Designing a minibinder against a YkgJ family protein

The target is a YkgJ family cysteine cluster protein from Planktothrix: MTTWLCIKQCGACCHLDPSERPELDQYLAPKDLQLYLSLVGEDGWCINFDSETKECKIYDQRPRFCRVESDIFQELYGIEASELNDFAIDCCQQQIEGVYGDSSPEIERFNQAVGYES

The starting design is a 73-residue helical minibinder: NKKEIKIIKEILKELYPKFYEAYKKGEFGLMQYMNDYIEYKKRLKSPEAKILLLKEMRKLRFKVKKEVKKEKQ

Computed backbone of the complex, before any changes:
């Protein structure tokens, strides 16, 4: 049984580099897209990413596109509540693997925390 | 139901070459995976079938990754 959760000291979702997300405008309304782009730092990481803690400085006040919540994912991506857990796990796995690598401590910690057994 | 299981099998047959080529080129990523699931799940009605598709897509992604890695050895 797997249950999505956000692990500590990861930060993969804060790697916003828009070159890795070419179809982002299909999912974000113009205001949300402008907010997203305003958050992208010169190195591709979110300006609110804390490189020392590897966490978001504004975690509890994150923009809607940074939160894994049923109503948000339904509105933005058409993901039903029953789909959210598996969808979010898959998305996080791919993002963590892309940022830190297939054999990184971060992907191993994530998989262990959510109960995923490869 | 068996109709939706058949549809899932057809979807996986279409996804295999897409995943394989993207992974081989180093272009496989989150946006392609999201786009593919969102589009293909429209062929399914039940929540159970959509969850099954997600699980099968995950297995397929892992299978393709392993196959591409073996080819590079």

The target's site combines a hydrophobic patch (Tyr27, Tyr77, Ile79, Phe87, Cys91) with an acidic stretch (Glu80, Glu83, Asp86, Asp90, Glu97, Asp102). The binder's second helix covers the patch, and its third runs along the acids. All structures and effects on binding here are a model's predictions, not measurements. Replacements are always in the binder, and each candidate is compared with the incumbent, the best design so far.

1. The binder's Met31 touches the target's Arg21, Glu23 and Tyr27, Met34 and Tyr37 cover the patch, and Arg58 pairs with Asp86 and Asp90. Do M31R, M34W, Y37L and R58E compromise recognition? Yes, predicted recognition suffers badly, and no reliable complex emerges. Glutamate facing two aspartates is a plausible culprit, though no replacement is isolated.

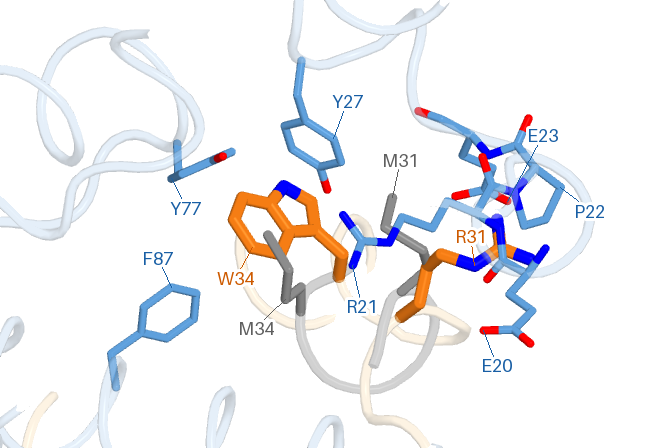
M31R and M34W on the incumbent's pose near Arg21, Tyr27 and Phe87, with old side chains gray, new ones orange and target residues blue. Only one of the repeated predictions is pictured each time, with dashes for its possible hydrogen bonds; the text counts only contacts that most of the models share.

2. The binder's Tyr23, in the first helix, has no steady target contact. Does the Y23E variant bind more tightly? No, predicted binding is essentially unchanged. The glutamate finds no partner either, which probably explains the indifference, and the incumbent stays.

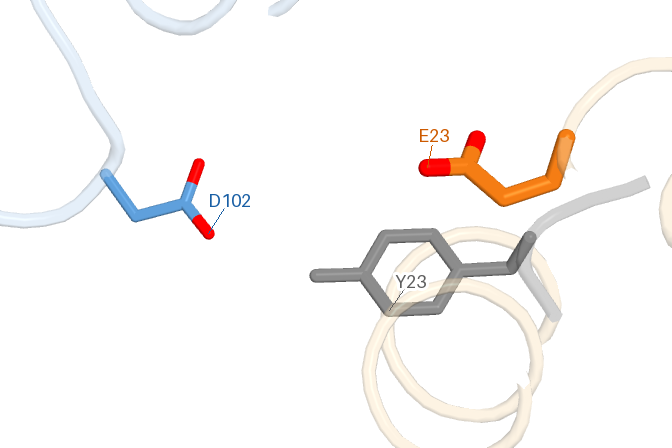
Y23E, with the target's Asp102.

3. In the second helix, the binder's Tyr33 hydrogen-bonds to the target's Asp90 and lies against Gln94. Is binding impaired by Y33L? Not at all; predicted binding is enhanced, and Y33L is carried forward. Leucine touches both residues without the hydrogen bond, and the binder's Phe28 now reaches Gln94. A smaller side chain may let the surfaces settle together.

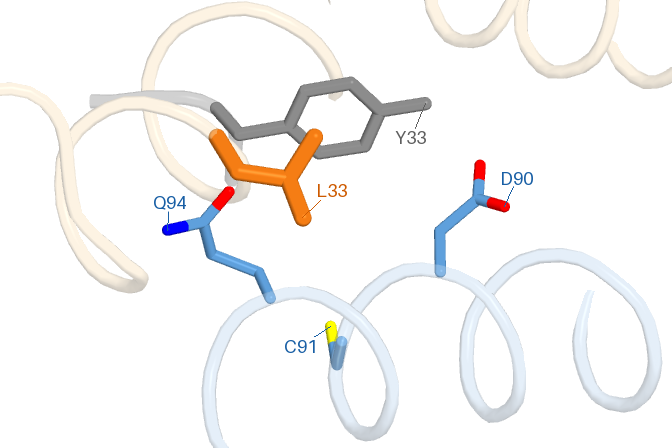
Y33L beside the target's Asp90, Cys91 and Gln94.

4. The binder's loop residue Gly29 grazes the target's Gln94, Ile38 rests on Tyr27 and Tyr77, and Phe62 in the third helix has no steady partner. If we swap in G29N, I38L and F62H, does the binder hold on any differently? Yes, it is predicted to hold better, and all three are kept. Asn29 meets the target's Pro22, Leu38 adds Ile79, and His62 hydrogen-bonds to Glu97 and Tyr116, as phenylalanine cannot. The binder's Tyr23 also bonds to Gln94. Any of these gains could contribute.

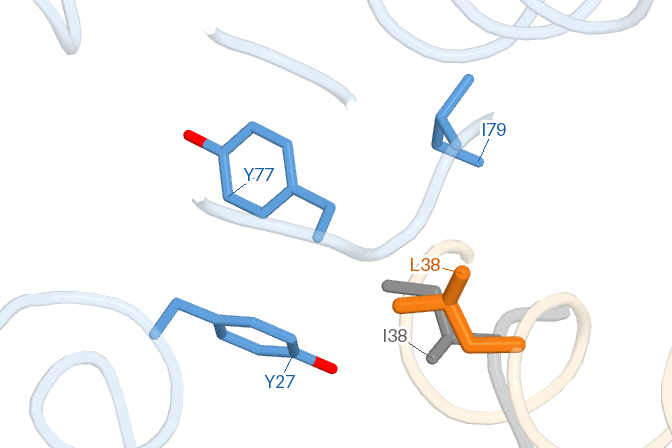
I38L among the target's Tyr27, Tyr77 and Ile79.

5. The binder's Leu30 touches the target's Cys91 and Gln94, Leu54 touches Asp86 and Phe87, Arg58 pairs with Asp86 and Asp90, and Lys65 with Glu97 and Asp102. Do L30W, L54I, R58S and K65H compromise recognition? Yes, severely, in the prediction. Trp30 and Ile54 keep the old contacts and add others, but Ser58 and His65 offer hydrogen bonds in place of salt bridges. Losing positive charge against the acids is a likely cost.

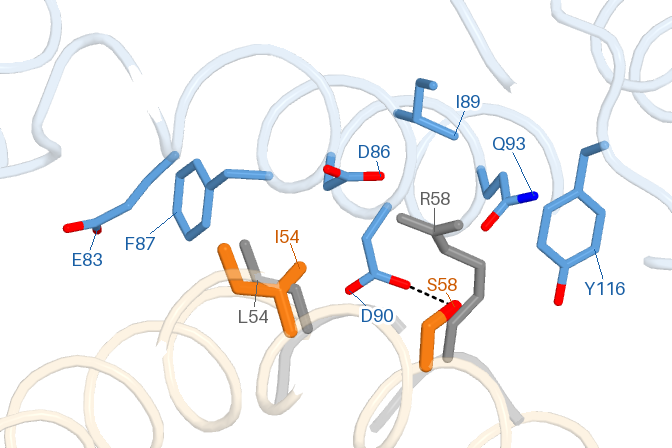
R58S and L54I near the target's Asp86, Phe87 and Asp90.

6. The binder's Phe28 touches the target's Gln94 and Pro47 skims Ser82, while Tyr37 and Leu54 share Phe87, with Tyr37 also bonding to Glu83. Does the variant with F28H, Y37W, P47N and L54D bind more tightly? No; predicted binding is far weaker, with no dependable pose. Aspartate at 54 would put a negative charge beside the target's Asp86 and Phe87, although the other replacements may share the blame.

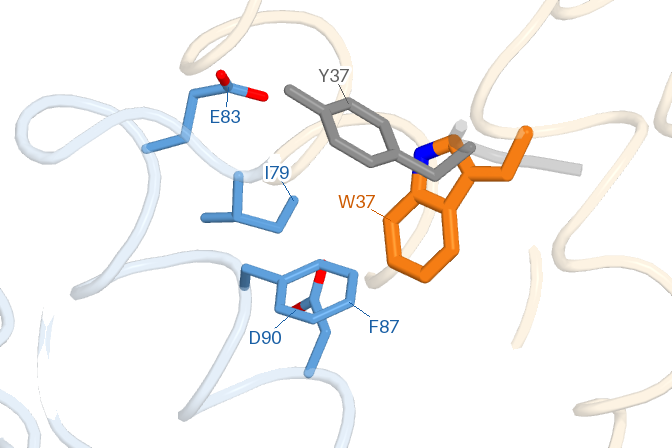
Y37W overlaid on the incumbent's pose, near the target's Ile79, Glu83 and Phe87.

7. Lys72, near the binder's C-terminus, makes no lasting contact with the target. Is binding impaired by K72L? No, predicted binding is preserved. Leucine also stays clear of the target, so this position probably matters little to the interface. The incumbent stands.

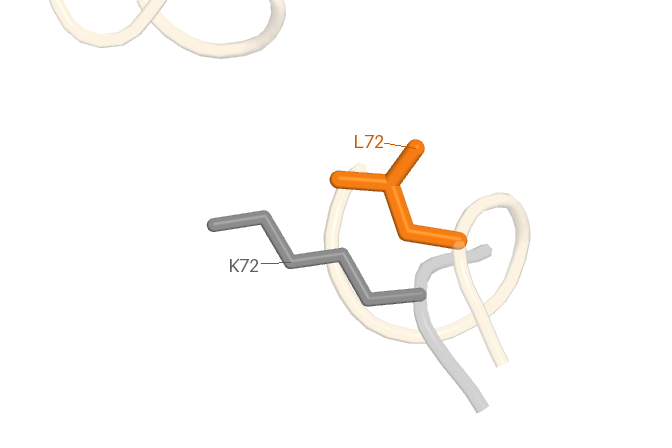
K72L, with no target residue close enough to draw.

8. The binder's Leu30 sits on the target's Cys91 and Gln94, Leu38 on Tyr27, Tyr77 and Ile79, and Lys41 bonds to Glu83 and the Gly78 backbone. With L30I, L38I and K41M swapped in, does the binder hold on any differently? Yes, its predicted hold is far poorer, and the model cannot place it confidently. Isoleucine at 38 worked in earlier designs, so suspicion falls more on the altered shape at 30 and the lost charge at 41.

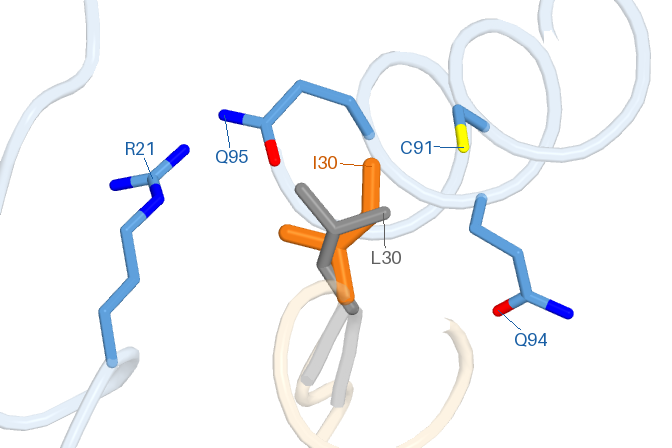
L30I near the target's Cys91, Gln94 and Gln95.

9. The binder's Leu33 lies against the target's Asp90 and Gln94, Pro47 is at the fringe by Ser82, and Lys65 pairs with Glu97 and Asp102. Do L33Y, P47L and K65L compromise recognition? Yes, predicted recognition drops sharply. Tyr33 regains its hydrogen bond and Leu47 touches Glu80, Ser82 and Glu83, but Leu65 cannot form salt bridges. Undoing the helpful leucine at 33 and removing that charge probably both hurt.

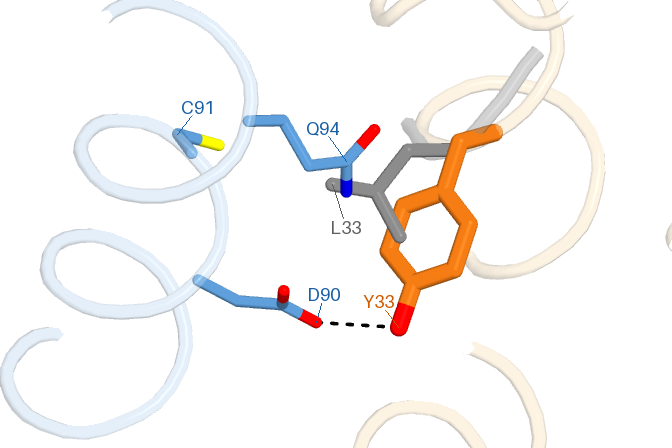
L33Y beside the target's Asp90, Cys91 and Gln94.

10. The binder's Tyr23 bonds to the target's Gln94, Met31 nestles among Arg21, Pro22, Leu24 and Tyr27, and Lys65 pairs with Glu97 and Asp102. Does the variant with Y23Q, M31W and K65H bind more tightly? No; computed binding is much weaker. Gln23 has no steady partner, Trp31 shifts to Glu20 and Leu24, and His65 only hydrogen-bonds to Asp102. The losses at three separate spots may add up.

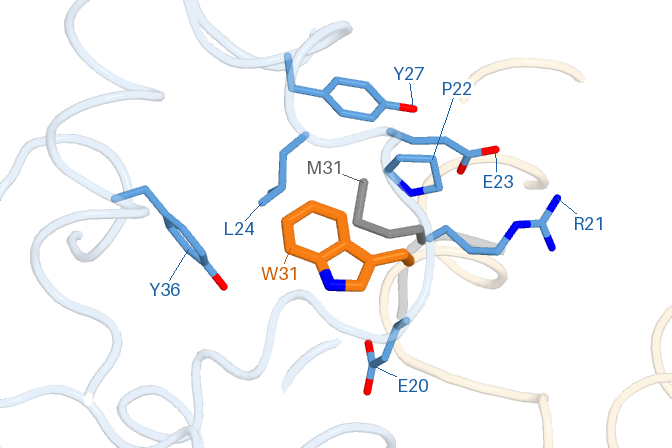
M31W near the target's Glu20, Arg21, Leu24 and Tyr27.

11. Leu30, at the start of the binder's second helix, covers the target's Cys91 and Gln94. Is binding impaired by L30R? Yes, predicted binding is impaired. Arginine gains a salt bridge to Glu20 and a hydrogen bond to Gln95, but leaves Cys91. Those polar links apparently do not repay the loss of leucine's close nonpolar fit.

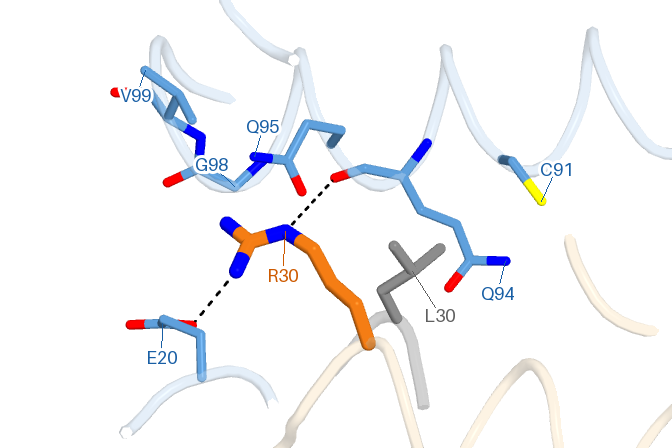
L30R with the target's Glu20, Cys91, Gln94 and Gln95.

12. The binder's Leu33 touches the target's Asp90 and Gln94, Leu54 touches Asp86 and Phe87, and Arg58 pairs with Asp86 and Asp90. If we swap in L33M, L54F and R58Y, does the binder hold on any differently? Yes, its predicted hold largely fails, leaving no trustworthy pose. Two rings a helical turn apart may crowd the interface, and tyrosine cannot supply arginine's charge.

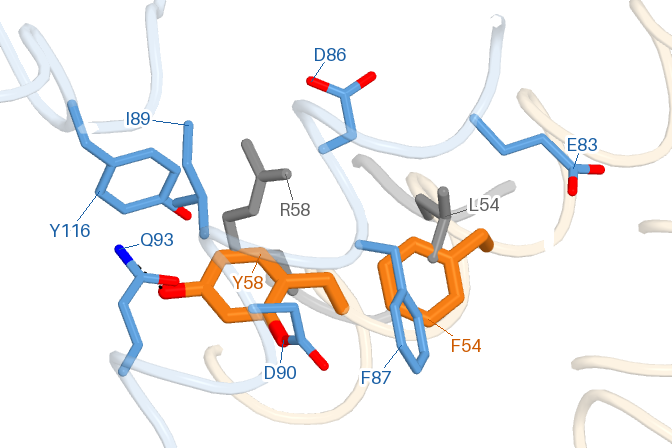
R58Y and L54F near the target's Asp86, Phe87 and Asp90.

13. The binder's Met31 lies between the target's Arg21 loop and Tyr27, Asn35 hydrogen-bonds to Glu23 and Tyr27, and Lys50 pairs with Glu80. Do M31W, N35R and K50N compromise recognition? Yes, the model expects a large loss. Trp31 reaches Tyr77 and Arg35 pairs with Glu23, but the hydrogen bond to Tyr27 goes, and Asn50 only brushes Glu83. Disturbed packing around Tyr27 and the missing Glu80 salt bridge are both plausible causes.

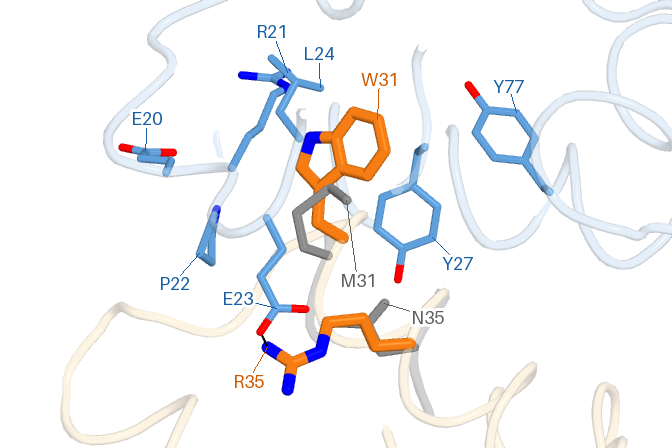
M31W and N35R near the target's Glu23, Tyr27 and Tyr77.

14. The binder's Leu33 rests against the target's Asp90 and Gln94. Does the L33I variant bind more tightly? No; predicted binding is weaker. Isoleucine keeps Gln94 but loses Asp90, and the binder's Tyr23 and Phe28 both let go of Gln94. Since leucine also beats tyrosine here, shape seems decisive: isoleucine branches closer to the backbone and may fill the space less well.

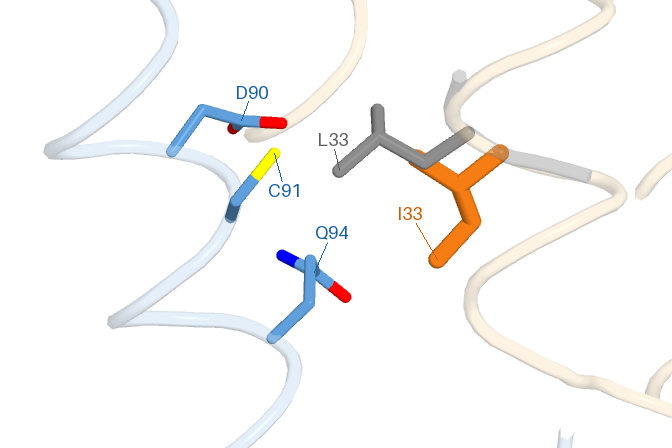
L33I beside the target's Asp90, Cys91 and Gln94.

15. The binder's Leu30 covers the target's Cys91 and Gln94, Leu38 covers Tyr27, Tyr77 and Ile79, and Lys50 pairs with Glu80. Is binding impaired by L30T, L38A and K50E? Yes, predicted binding is heavily impaired, and no convincing complex forms. The smaller side chains probably leave gaps over the patch, while glutamate at 50 would repel the target's Glu80 and Glu83.

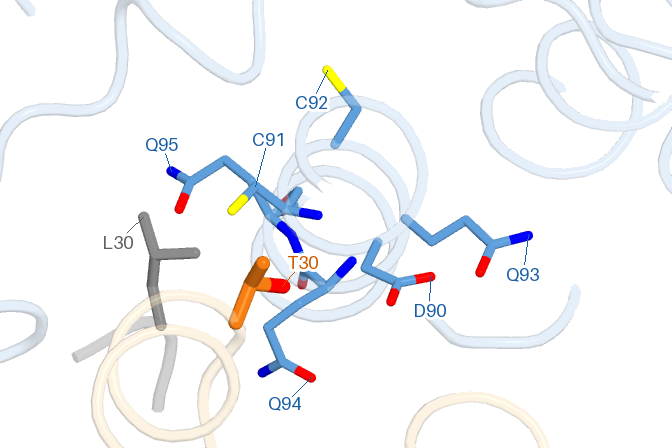
L30T superimposed on the incumbent's pose, near the target's Cys91 and Gln94.

16. The binder's Phe28 touches the target's Gln94, Asn29 touches Pro22, Met31 spans Arg21, Pro22, Leu24 and Tyr27, and Lys65 pairs with Glu97 and Asp102. With F28L, N29S, M31D and K65F swapped in, does the binder hold on any differently? Yes, it is predicted to lose some hold. Leu28 adds a backbone hydrogen bond to Gln94, while Ser29 leaves Pro22. Asp31 pairs with Arg21 but sits near the like-charged Glu23, and Phe65 merely rests on Asp102. The lost packing and salt bridges presumably outweigh the gains.

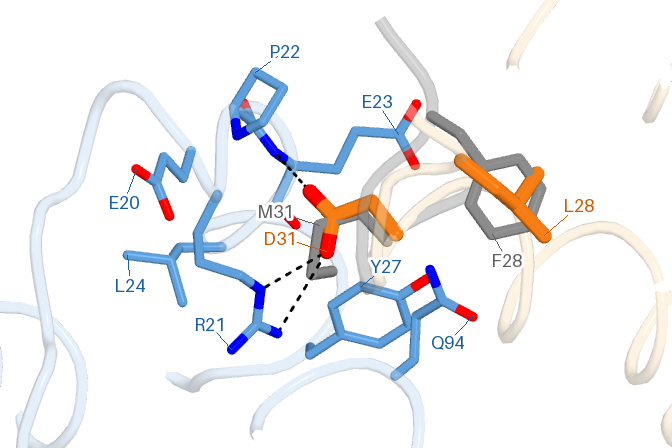
M31D and F28L near the target's Arg21, Glu23 and Gln94.

17. The binder's Ile5 and Lys18, in the first helix, have no steady target contacts, Met34 lies on the target's Tyr77, Phe87 and Cys91, and Ile51 grazes Ser82 and Asp86. Do I5E, K18I, M34I and I51V compromise recognition? No, predicted recognition improves, and all four are kept. Ile34 retains methionine's partners and adds Tyr27, Val51 stays marginal, and Glu5 and Ile18 make no steady contact. A fuller fit on the patch is a reasonable explanation, though M34I is not tested alone.

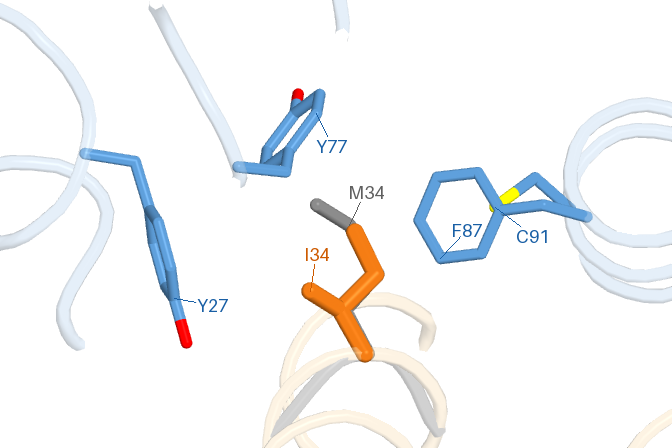
M34I among the target's Tyr27, Tyr77, Phe87 and Cys91.

The best design carries Y33L, G29N, I38L, F62H, I5E, K18I, M34I and I51V, and is predicted to bind far better than the start: NKKEEKIIKEILKELYPIFYEAYKKGEFNLMQLINDYLEYKKRLKSPEAKVLLLKEMRKLRHKVKKEVKKEKQ

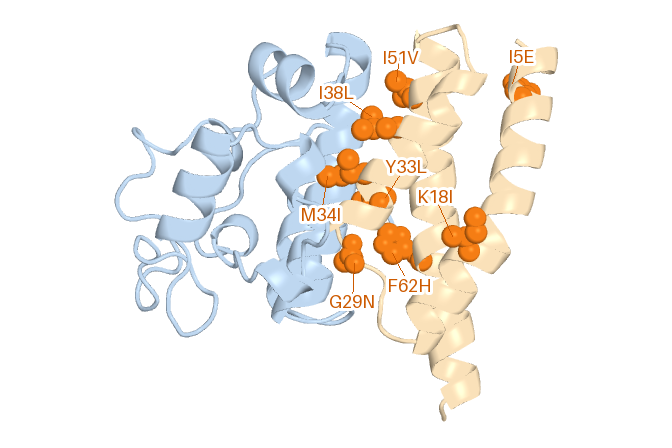
The final complex, with the target pale blue, the binder pale orange and side chains that differ from the start as orange spheres.

What does this target want from a binder? The predictions favor a nonpolar core of moderately sized side chains. The binder's Leu30, Ile34, Tyr37, Leu38 and Leu54 cover the target's hydrophobic patch, Met31 fits beside Pro22 and Leu24, and Leu33 lies against Asp90 and Gln94. Single replacements give the firmest evidence: leucine is preferred to arginine at 30, and to tyrosine or isoleucine at 33.

Around that core, the predictions favor positive charges and hydrogen bonds. The binder's Lys41 meets the target's Glu83, Lys50 meets Glu80, Arg58 meets Asp86 and Asp90, Arg61 meets Asp90, and Lys65 meets Glu97 and Asp102. The binder's Asn35 bonds to Glu23 and Tyr27, and His62 to Glu97 and Tyr116.

The predictions disfavor removing those positive charges, placing acids opposite the target's acids, and putting tryptophan or very small residues in the core, although these lessons come from combined replacements. An extra hydrogen bond or salt bridge does not appear worth a poorer fit.